Side-chain swaps in an antibody Fv against a Knr4/Smi1-like domain-containing protein

Target, a Knr4/Smi1-like domain-containing protein: MEDVIEKLRELNEPVPVPLELPEEELLVEIEEELLIGIPAEFREFLLLVSDVVYGRLEPVTVTDPHSHTYLPEVAATAWDLGVPRELIPLCEDDGSYYCVAEDGEVVLWADGDLTDESWDSVWVWARDVWLES

Starting Fv, with VH and VL each numbered sequentially: VH: QVQLQESGPGLVKPSETLSLTCTVSGGSTSSSIVLYTWIRQSPGKGLEWIGHILNDGRRKYNPSLKSRLTISIDTSKTQFSLKLSSVTAADTAIYYCVRLTAPSFTEIWGQGTMVTVSS VL: DIQMTQSPSSLSASVGDRVTITCQASQDIGFNLNWYQQKPGKAPKLLIYDASRLMTGVPSRFSGSGSGTDFTFTISSLQPEDIATYFCQHLTIRGAAFGGGTKVEIK

Backbone model:
């Protein structure tokens, strides 16, 4: 996990307007708005690396309500398309959604249904999917 | 199955404290967000959210009632309560207790209890 | 403080008619809007949550749409058992508010 964080920090791409990391209070506000609890490892991911820009994938962010990656808006869209309400979107990818389950597992929703693909945590997903994108 | 039942006096004198209890029977859940809610309905105002308390103790109150309002829940989550101080005739209503479990959105209502504020 | 403005306050329609009720929030509430049905002498019953998601067992003639500030509830073909008052509700962990209600009658 620390290796993934260090790698993401190294690979973070310069952008004209840098993204910002949230504070814990903002994550509580997101949970209150969405009526859903953010799993512990996903909370850690948001606190530590949600400001990183890397590769093709753009994971959700929480600090800019106008961003296309803004978690409440990504979640509203995903749930309206049929992603189960119990799953929190981690990353949209060409109409598919990587999502975090209550137990912290990452799953892939594609073509209107859950696939068989899974990752034990957001950190495994970041290592095996995001960093390889 | 989960069931909710309101209890308390049906008649309260002006300026006194309205006190109601909701008894929750059936299972509880520790894995979901749970809102324990009071809602009232009066002839002149329709449905009015009074406030709620979460299973973790966080409280939110209707701003118009906040200064007179206390909502509490016991540690076993089998009872939660409403206290509304300094009541007037405007507080005459049917009072409902409600439990919402999220994110699955299971919502259970009590039958409602009529409370009249009259001298 | 979020206020919900619901219209119309009442309507009368024939069996089989399409019925539309609107609800407007005083500020952007995303999709955090519910629709309730209340028959006389009964507690309200939740029909739709998250603006558009039907509760289990709710007939498919009921639907909801909208996001942000403007929301619509539709009965595609009014049935006699749909005589009720309908309410919208904004709900989050931070609080809730109801619309004023719409009384639906059969003419």
């Amino acid at each position: 996990m620390e290796d993934v964080i260090e790698k993401l920090r190294e690979l973070n791409e310069p952008v004209p307007v840098p993204l910002e990391l949230p504070e814990e209070e903002l994550l509580v506000e997101i949970e209150e708005e969405l009526l859903i609890g953010i799993p512990a490892e996903f909370r850690e991911f948001l606190l530590l690396v949600s400001d990183v820009v890397y590769g093709r994938l753009e994971p959700v962010t929480v600090t800019d309500p106008h961003s296309h990656t803004y978690l409440p808006e990504v979640a509203a869209t995903a749930w309206d398309l049929g992603v189960p309400r119990e799953l929190i979107p981690l990353c949209e990818d060409d109409g598919s959604y990587y999502c975090v389950a209550e137990d912290g597992e990452v799953v892939l929703w594609a073509d209107g249904d859950l696939t068989d693909e899974s990752w034990d945590s957001v950190w495994v997903w970041a290592r095996d999917v995001w960093l390889e994108s | 199955q989960v069931q909710l039942q309101e209890s308390g006096p049906g008649l309260v004198k002006p300026s006194e404290t309205l006190s109601l209890t909701c008894t929750v029977s059936g299972g509880s859940t520790s894995s979901s967000i749970v809102l324990y809610t009071w809602i009232r309905q009066s002839p002149g105002k329709g449905l009015e959210w009074i406030g709620h308390i979460l299973n973790d103790g966080r409280r939110k109150y209707n701003p118009s009632l906040k200064s007179r309002l206390t909502i509490s829940i016991d540690t076993s989550k089998t009872q939660f309560s409403l206290k509304l101080s300094s009541v007037t005739a405007a507080d005459t209503a049917i009072y409902y207790c409600v439990r919402l479990t999220a994110p699955s959105f299971t919502e259970i209502w009590g039958q409602g209890t009529m409370v009249t504020v009259s001298s | 403080d979020i206020q919900m403005t619901q219209s119309p306050s009442s309507l009368s329609a024939s069996v089989g008619d399409r019925v539309t009720i609107t609800c407007q929030a005083s500020q952007d509430i995303g999709f955090n809007l519910n629709w309730y049905q209340q028959k006389p002498g009964k507690a309200p019953k939740l029909l739709i949550y998250d603006a558009s998601r039907l509760m289990t067992g709710v007939p498919s003639r009921f639907s909801g749409s909208g996001s942000g500030t403007d929301f619509t509830f539709t009965i595609s073909s009014l049935q006699p058992e749909d005589i009720a008052t309908y309410f919208c509700q904004h709900l989050t962990i931070r609080g809730a508010a109801f619309g004023g209600g719409t009384k639906v009658e059969i003419k």

All structures and changes in binding described here are computer predictions, not laboratory measurements.

1. The first variant carries VL D50Q. In the starting design, our initial reference, this CDR-L2 aspartate packs against target Arg85 and forms a salt bridge with it. The swap is predicted to be severely damaging, and the reference stands. No reliable pose emerges, so the glutamine's contacts are unknown. Glutamine is longer and uncharged, and the loss of a well-placed charge pair is the likely cost.

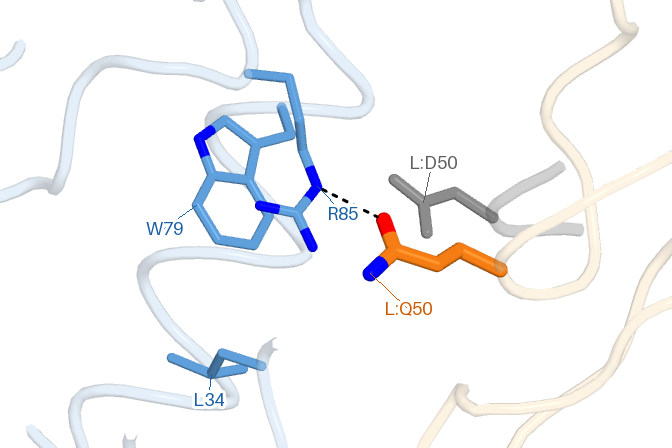
VL D50Q near target Leu34, Trp79 and Arg85, with the old side chain in gray, the new one in orange and the target's residues in blue. Only one of the repeated predictions is pictured each time, with dashes for its possible hydrogen bonds; the discussion ignores those that don't recur across predictions.

2. VL R94A replaces a CDR-L3 arginine that hydrogen-bonds to the backbone of target Glu29 and both packs and pairs with target Glu32. This variant is predicted to bind better and becomes the reference. Alanine only grazes Glu32, so the contacts do not explain the gain. Possibly the long, flexible arginine costs more to hold in place than its interactions repay.

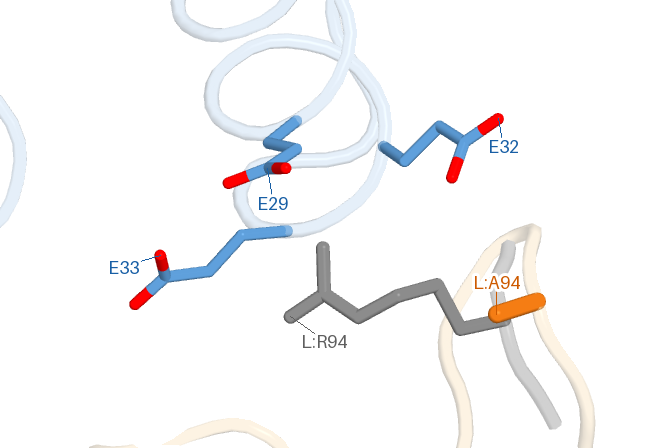
VL R94A beside target Glu29, Glu32 and Glu33.

3. Two swaps come together in CDR-L1, VL G30R and N32V. Gly30 has no persistent target contact, while Asn32 hydrogen-bonds to the backbone of target Glu33. The pair is expected to enhance affinity, and both are carried forward. Arg30 forms a salt bridge with Glu33 and lies against target Pro72 and Glu73, while VL Val32 and Thr92 pack on Glu33. A positive charge plausibly suits these acidic helices, although the two swaps cannot be credited separately.

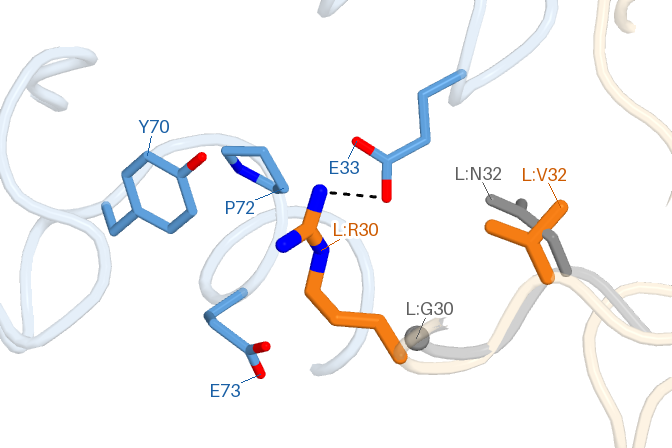
VL G30R and N32V with target Glu33, Tyr70, Pro72 and Glu73.

4. Next, VH P103S is combined with VL R53N. Pro103, in CDR-H3, rests on target loop residues Ile36, Arg85 and Glu86. Arg53, in CDR-L2, hydrogen-bonds to the backbone of target Trp79 and packs and pairs with Asp80. The variant is predicted to bind worse and is dropped. Ser103 touches Glu86 and makes a backbone hydrogen bond with it, but leaves Ile36 and Arg85, while Asn53 scarcely reaches the target. New contacts elsewhere, including VH Phe105 on Arg85, apparently fail to compensate. Either swap could be responsible.

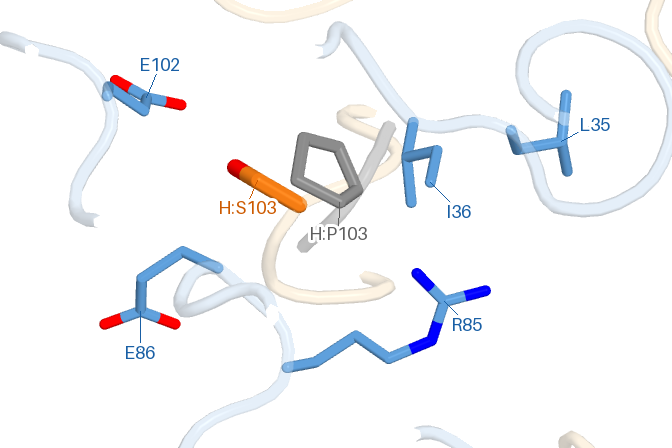
VH P103S among target Leu35, Ile36, Arg85 and Glu86.

5. This variant combines VH S30T, VH P103S and VL A94L. Of the old residues, only Pro103 has steady contacts, with target Ile36, Arg85 and Glu86. Together the swaps are expected to reduce affinity, so none is kept. Thr30 brushes target Glu102, Leu94 packs on target Glu32, and Ser103 again holds only Glu86. Suspicion falls on the proline swap, which is shared with variant 4, but it is not isolated here.

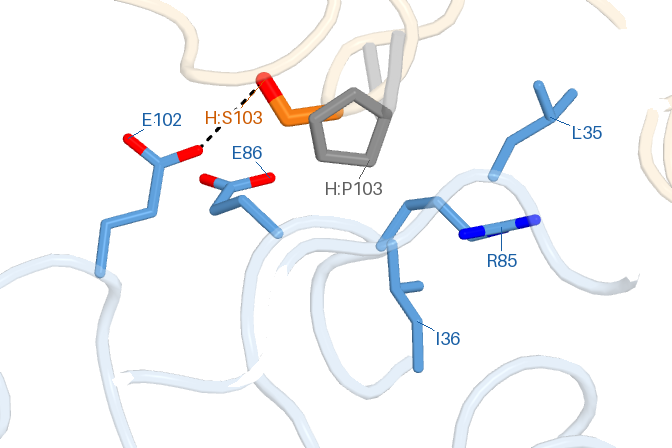
VH P103S with target Ile36, Arg85, Glu86 and Glu102.

6. VL D50Y and T92F introduce two aromatic rings. Asp50 pairs with target Arg85, and Thr92, in CDR-L3, packs on target Glu33. Predicted binding is far worse, and the reference is unchanged. Tyr50 packs on target Trp79 and Arg85 and hydrogen-bonds to the Leu34 backbone, while Phe92 stays on Glu33. Read alongside variant 1, this suggests that extra packing cannot replace the negative charge, though the bulk of Phe92 may also hurt.

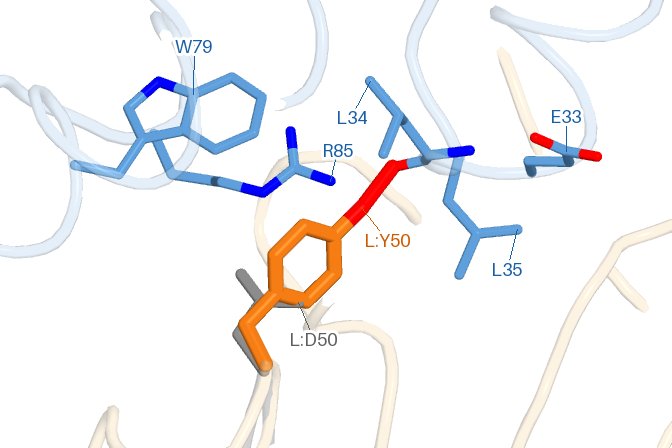
VL D50Y near target Leu34, Trp79 and Arg85.

7. VH A102R changes a small CDR-H3 residue that packs on target Leu35. The swap is predicted to be strongly damaging and is discarded. Arginine still touches Leu35 but finds no salt bridge, and VH Phe105 shifts from Leu35 to target Arg85. A large, charged side chain probably crowds this hydrophobic spot, however acidic the target is overall.

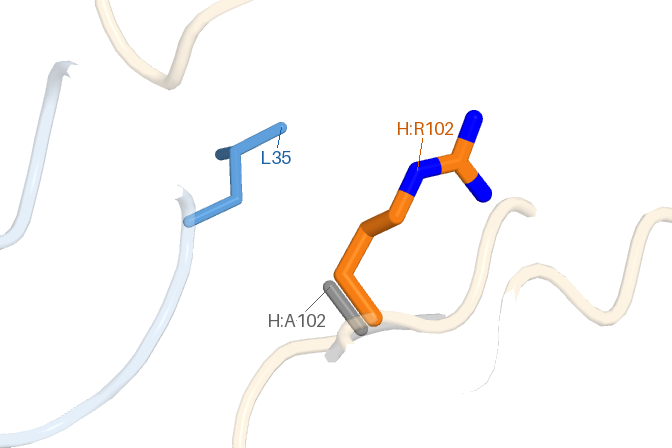
VH A102R next to target Leu35.

8. In VL V32S, the residue replaced is the valine packing on target Glu33. The change is predicted to be tolerated, with no clear gain, so valine stays. Serine makes only a glancing contact with Glu33. The valine's packing therefore seems to contribute little, which hints that it is not the source of the gain in variant 3.

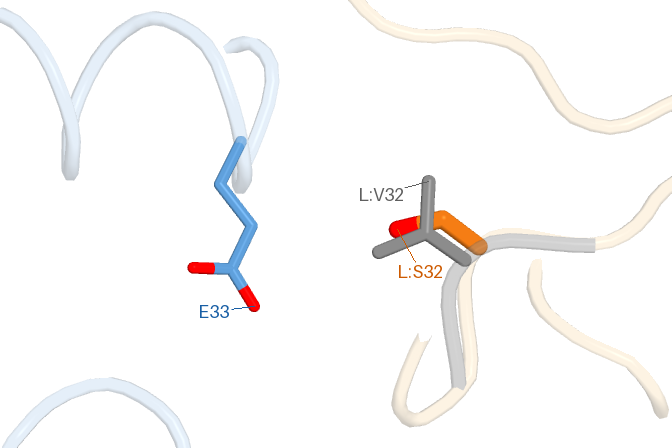
VL V32S beside target Glu33.

9. VL R53K exchanges one basic residue for another. Arg53 bonds to the backbone of target Trp79 and packs and pairs with Asp80. Affinity is expected to stay about the same, and the reference keeps arginine. Lysine preserves the backbone hydrogen bond but loses Asp80, while VH Phe105 picks up target Arg85. This salt bridge appears dispensable, perhaps because a long hydrogen-bond donor reaching Trp79 is enough.

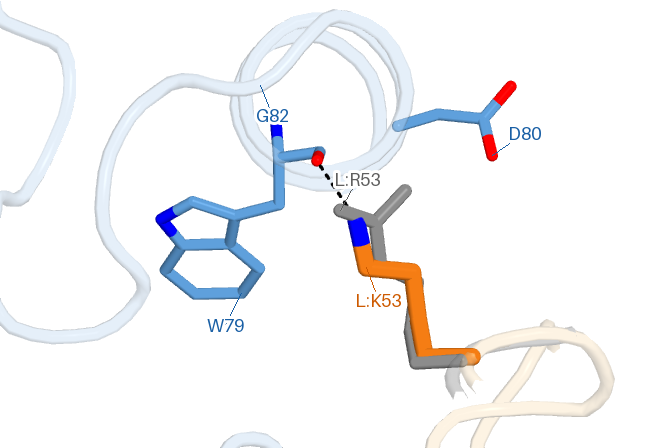
VL R53K with target Trp79, Asp80 and Gly82.

10. Three swaps enter here: VH A102G, VH S104T and VL I29V. Ala102 packs on target Leu35, Ser104 hydrogen-bonds to target Glu86, and Ile29 has no lasting contact. The combination is predicted to be advantageous and becomes the reference. Thr104 packs on Glu86, Gly102 and Val29 just brush target Leu35 and Glu33 respectively, and VL Arg30 leaves target Pro72. These contacts offer no clear explanation. CDR-H3 may settle more comfortably with less bulk at 102, but no swap is tested alone.

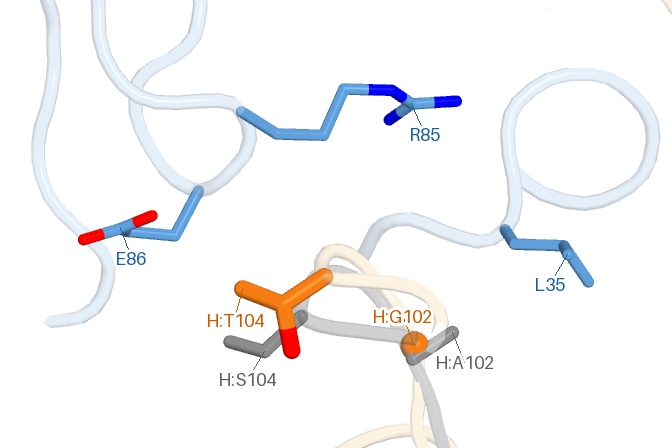
VH S104T and A102G near target Leu35, Arg85 and Glu86.

11. VH P103S, VL R53N and VL A94L are applied to this reference. Pro103 contacts target Ile36, Arg85 and Glu86, Arg53 now packs on Trp79 as well as bonding to its backbone, and Ala94 has no steady partner. The variant is predicted to bind much worse and is set aside. Asn53 keeps the hydrogen bond without the packing, Leu94 finds no partner, and Ser103 retains only Glu86. Target Leu35 trades VL Ile93 for VL Leu91 and VH Leu35, suggesting that the fit shifts around it.

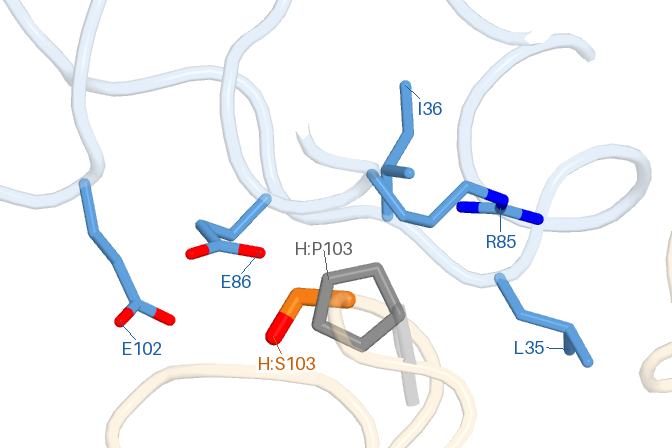
VH P103S amid target Leu35, Ile36, Arg85 and Glu86.

12. Now VH P103S is made alone, removing the ring that lies on target Ile36, Arg85 and Glu86. It is expected to reduce affinity sharply, so proline remains. Serine keeps Glu86 and adds the backbone hydrogen bond, but loses the other two partners, and VL Val32 leaves target Glu33. In this reference, then, the one swap suffices for a large predicted loss. Proline probably supplies both a nonpolar surface and a stiff loop, and one hydrogen bond replaces neither.

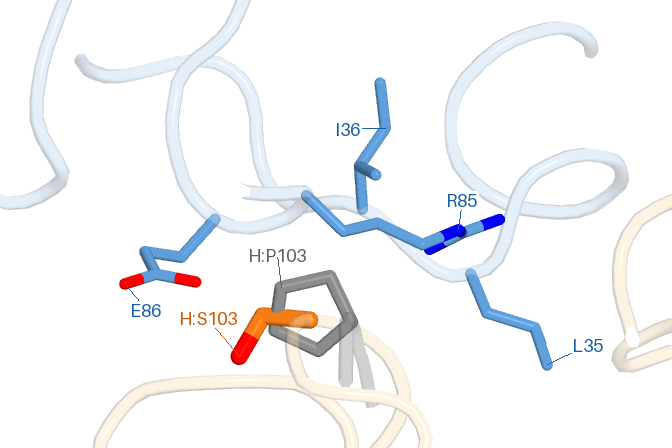
VH P103S facing target Leu35, Ile36, Arg85 and Glu86.

13. Here VH P103S and VL R53N are joined by VL G95L. Pro103 touches target Ile36, Arg85 and Glu86, Arg53 holds target Trp79, and Gly95 in CDR-L3 has no regular contact. The set is predicted to be highly damaging and is not retained. Leu95 gains no partner, and Asn53 barely reaches Trp79 and Asp80. Ser103 keeps Ile36 as well as Glu86 this time, which suggests that touching Ile36 is not enough without proline's shape or rigidity, though the other swaps cloud the comparison.

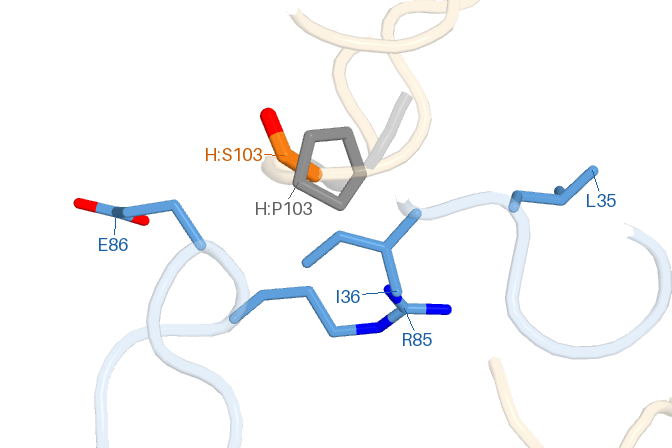
VH P103S shown with target Ile36, Arg85 and Glu86.

14. This variant carries VH T104K, VL F31W and VL I93N. Thr104 packs on target Glu86, and Phe31 sits against target Leu34, Ala76 and Trp79. Ile93 packs on target Glu32 and Leu35 and makes a backbone-to-backbone hydrogen bond with Glu32. A steep fall in affinity is predicted, and the reference holds. Lys104 forms a salt bridge with Glu86, but Trp31 contacts Pro72 and Ala76, abandoning Leu34 and Trp79. Asn93 moves to Glu33 and the Glu29 backbone. Disruption of two hydrophobic contacts likely outweighs the new charge pair, although blame cannot be apportioned.

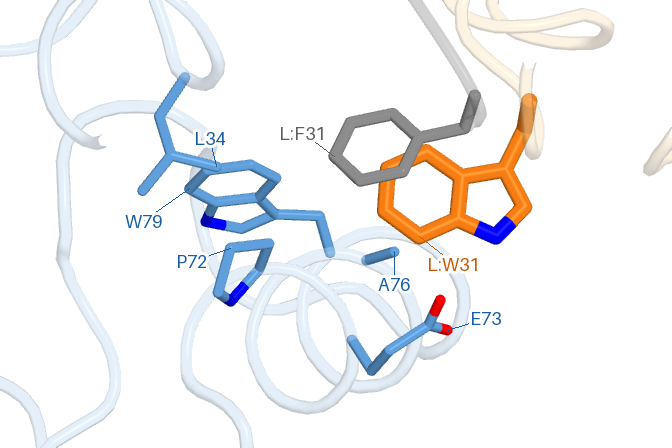
VL F31W with target Leu34, Pro72, Ala76 and Trp79.

15. VH V34I accompanies VH P103S. Val34, in CDR-H1, has no stable target contact, whereas Pro103 meets target Ile36, Arg85 and Glu86. The pair is predicted to bind far worse and is left behind. The new isoleucine also stays clear of the target, and Ser103 holds only Glu86. Losing the proline is probably sufficient explanation, as in variant 12.

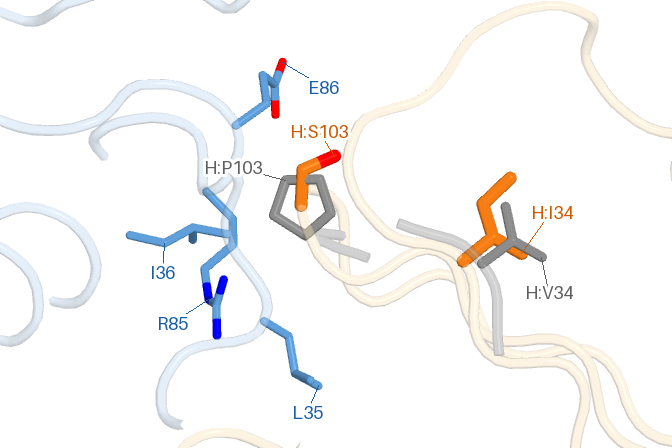
VH P103S and V34I with target Leu35, Ile36, Arg85 and Glu86.

16. VH L35D is paired with VL D50N. VH Leu35, in CDR-H1, lightly touches the target's own Leu35, and Asp50 forms the salt bridge to target Arg85. The swaps are expected to reduce affinity greatly, and neither is adopted. The complex cannot be modelled with confidence, so no new contacts can be read. Asparagine keeps aspartate's size without its charge, again implicating the salt bridge, but an acid placed near a target leucine could also be costly.

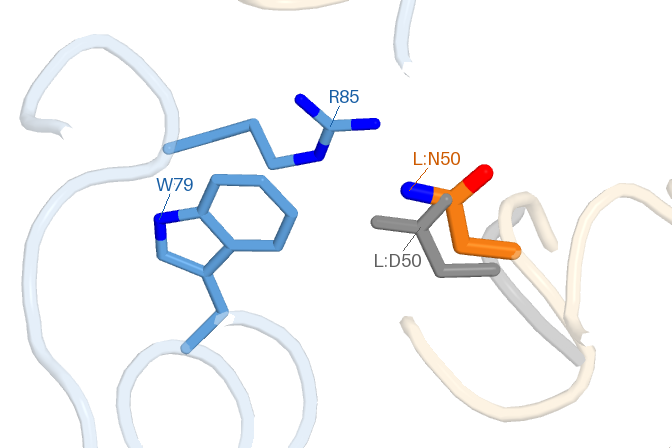
VL D50N near target Trp79 and Arg85, with the variant laid onto the earlier design's pose.

17. VH P103S and VL A94L replace the proline on target Ile36, Arg85 and Glu86 and an alanine with no steady contact. This is predicted to be very damaging, leaving the reference in place. Ser103 again engages only Glu86, and Leu94 merely skims target Glu32. The added leucine appears to offer too little to offset the missing proline.

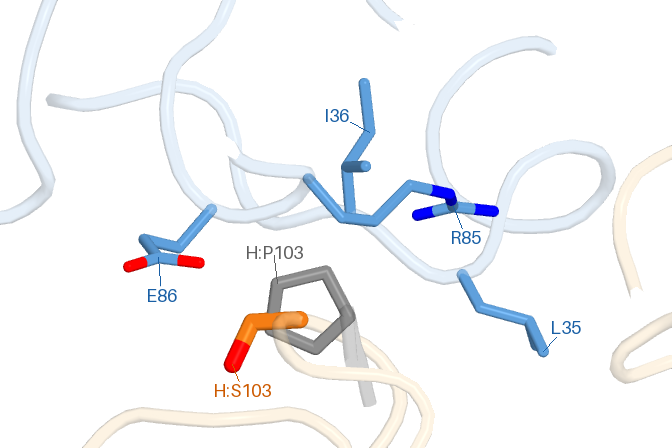
VH P103S against target Leu35, Ile36, Arg85 and Glu86.

The best design overall is variant 10, which carries VH A102G and S104T with VL I29V, G30R, N32V and R94A. Its interface is modelled with confidence, and it is predicted to bind far better than the starting Fv.

Final sequence: VH: QVQLQESGPGLVKPSETLSLTCTVSGGSTSSSIVLYTWIRQSPGKGLEWIGHILNDGRRKYNPSLKSRLTISIDTSKTQFSLKLSSVTAADTAIYYCVRLTGPTFTEIWGQGTMVTVSS VL: DIQMTQSPSSLSASVGDRVTITCQASQDVRFVLNWYQQKPGKAPKLLIYDASRLMTGVPSRFSGSGSGTDFTFTISSLQPEDIATYFCQHLTIAGAAFGGGTKVEIK

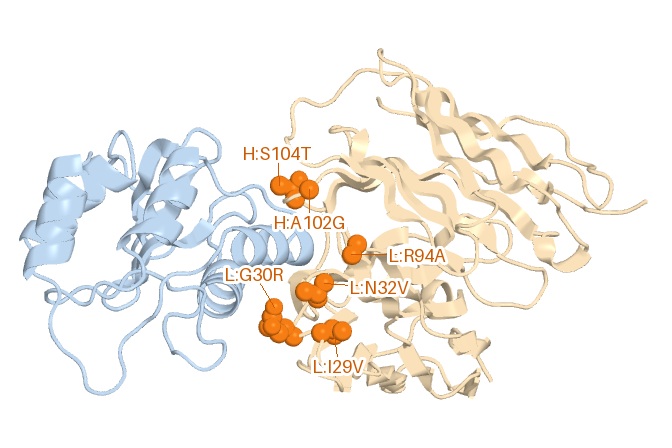
The whole final complex, with the target in pale blue, the binder in pale orange and the side chains that differ from the start as orange spheres.

For this target, the predictions most clearly favor two features near its Arg85: a short acidic side chain at VL Asp50 to pair with it, and the rigid ring of VH Pro103 across Ile36, Arg85 and Glu86. Every variant that changes either is predicted to bind worse.

The preferred design also covers the target's nonpolar residues with nonpolar side chains. VH Ile33, VH Phe105 and VL Ile93 surround Leu35, and VL Phe31 lies on Leu34, Ala76 and Trp79, although none of these binder positions is tested alone. Around them, VL Arg30 pairs with target Glu33, VH Arg58 pairs with target Glu32, and VH Thr104 packs on target Glu86. Arginine or lysine serves at VL 53, and valine or serine at VL 32.

The predictions favor small residues at VH 102 and VL 94 and argue against arginine at either. They also argue against neutralizing VL Asp50 or trading VH Pro103 for serine. An acidic target does not reward positive charge everywhere, and added contacts seem to be worth little when they come at the expense of these anchors.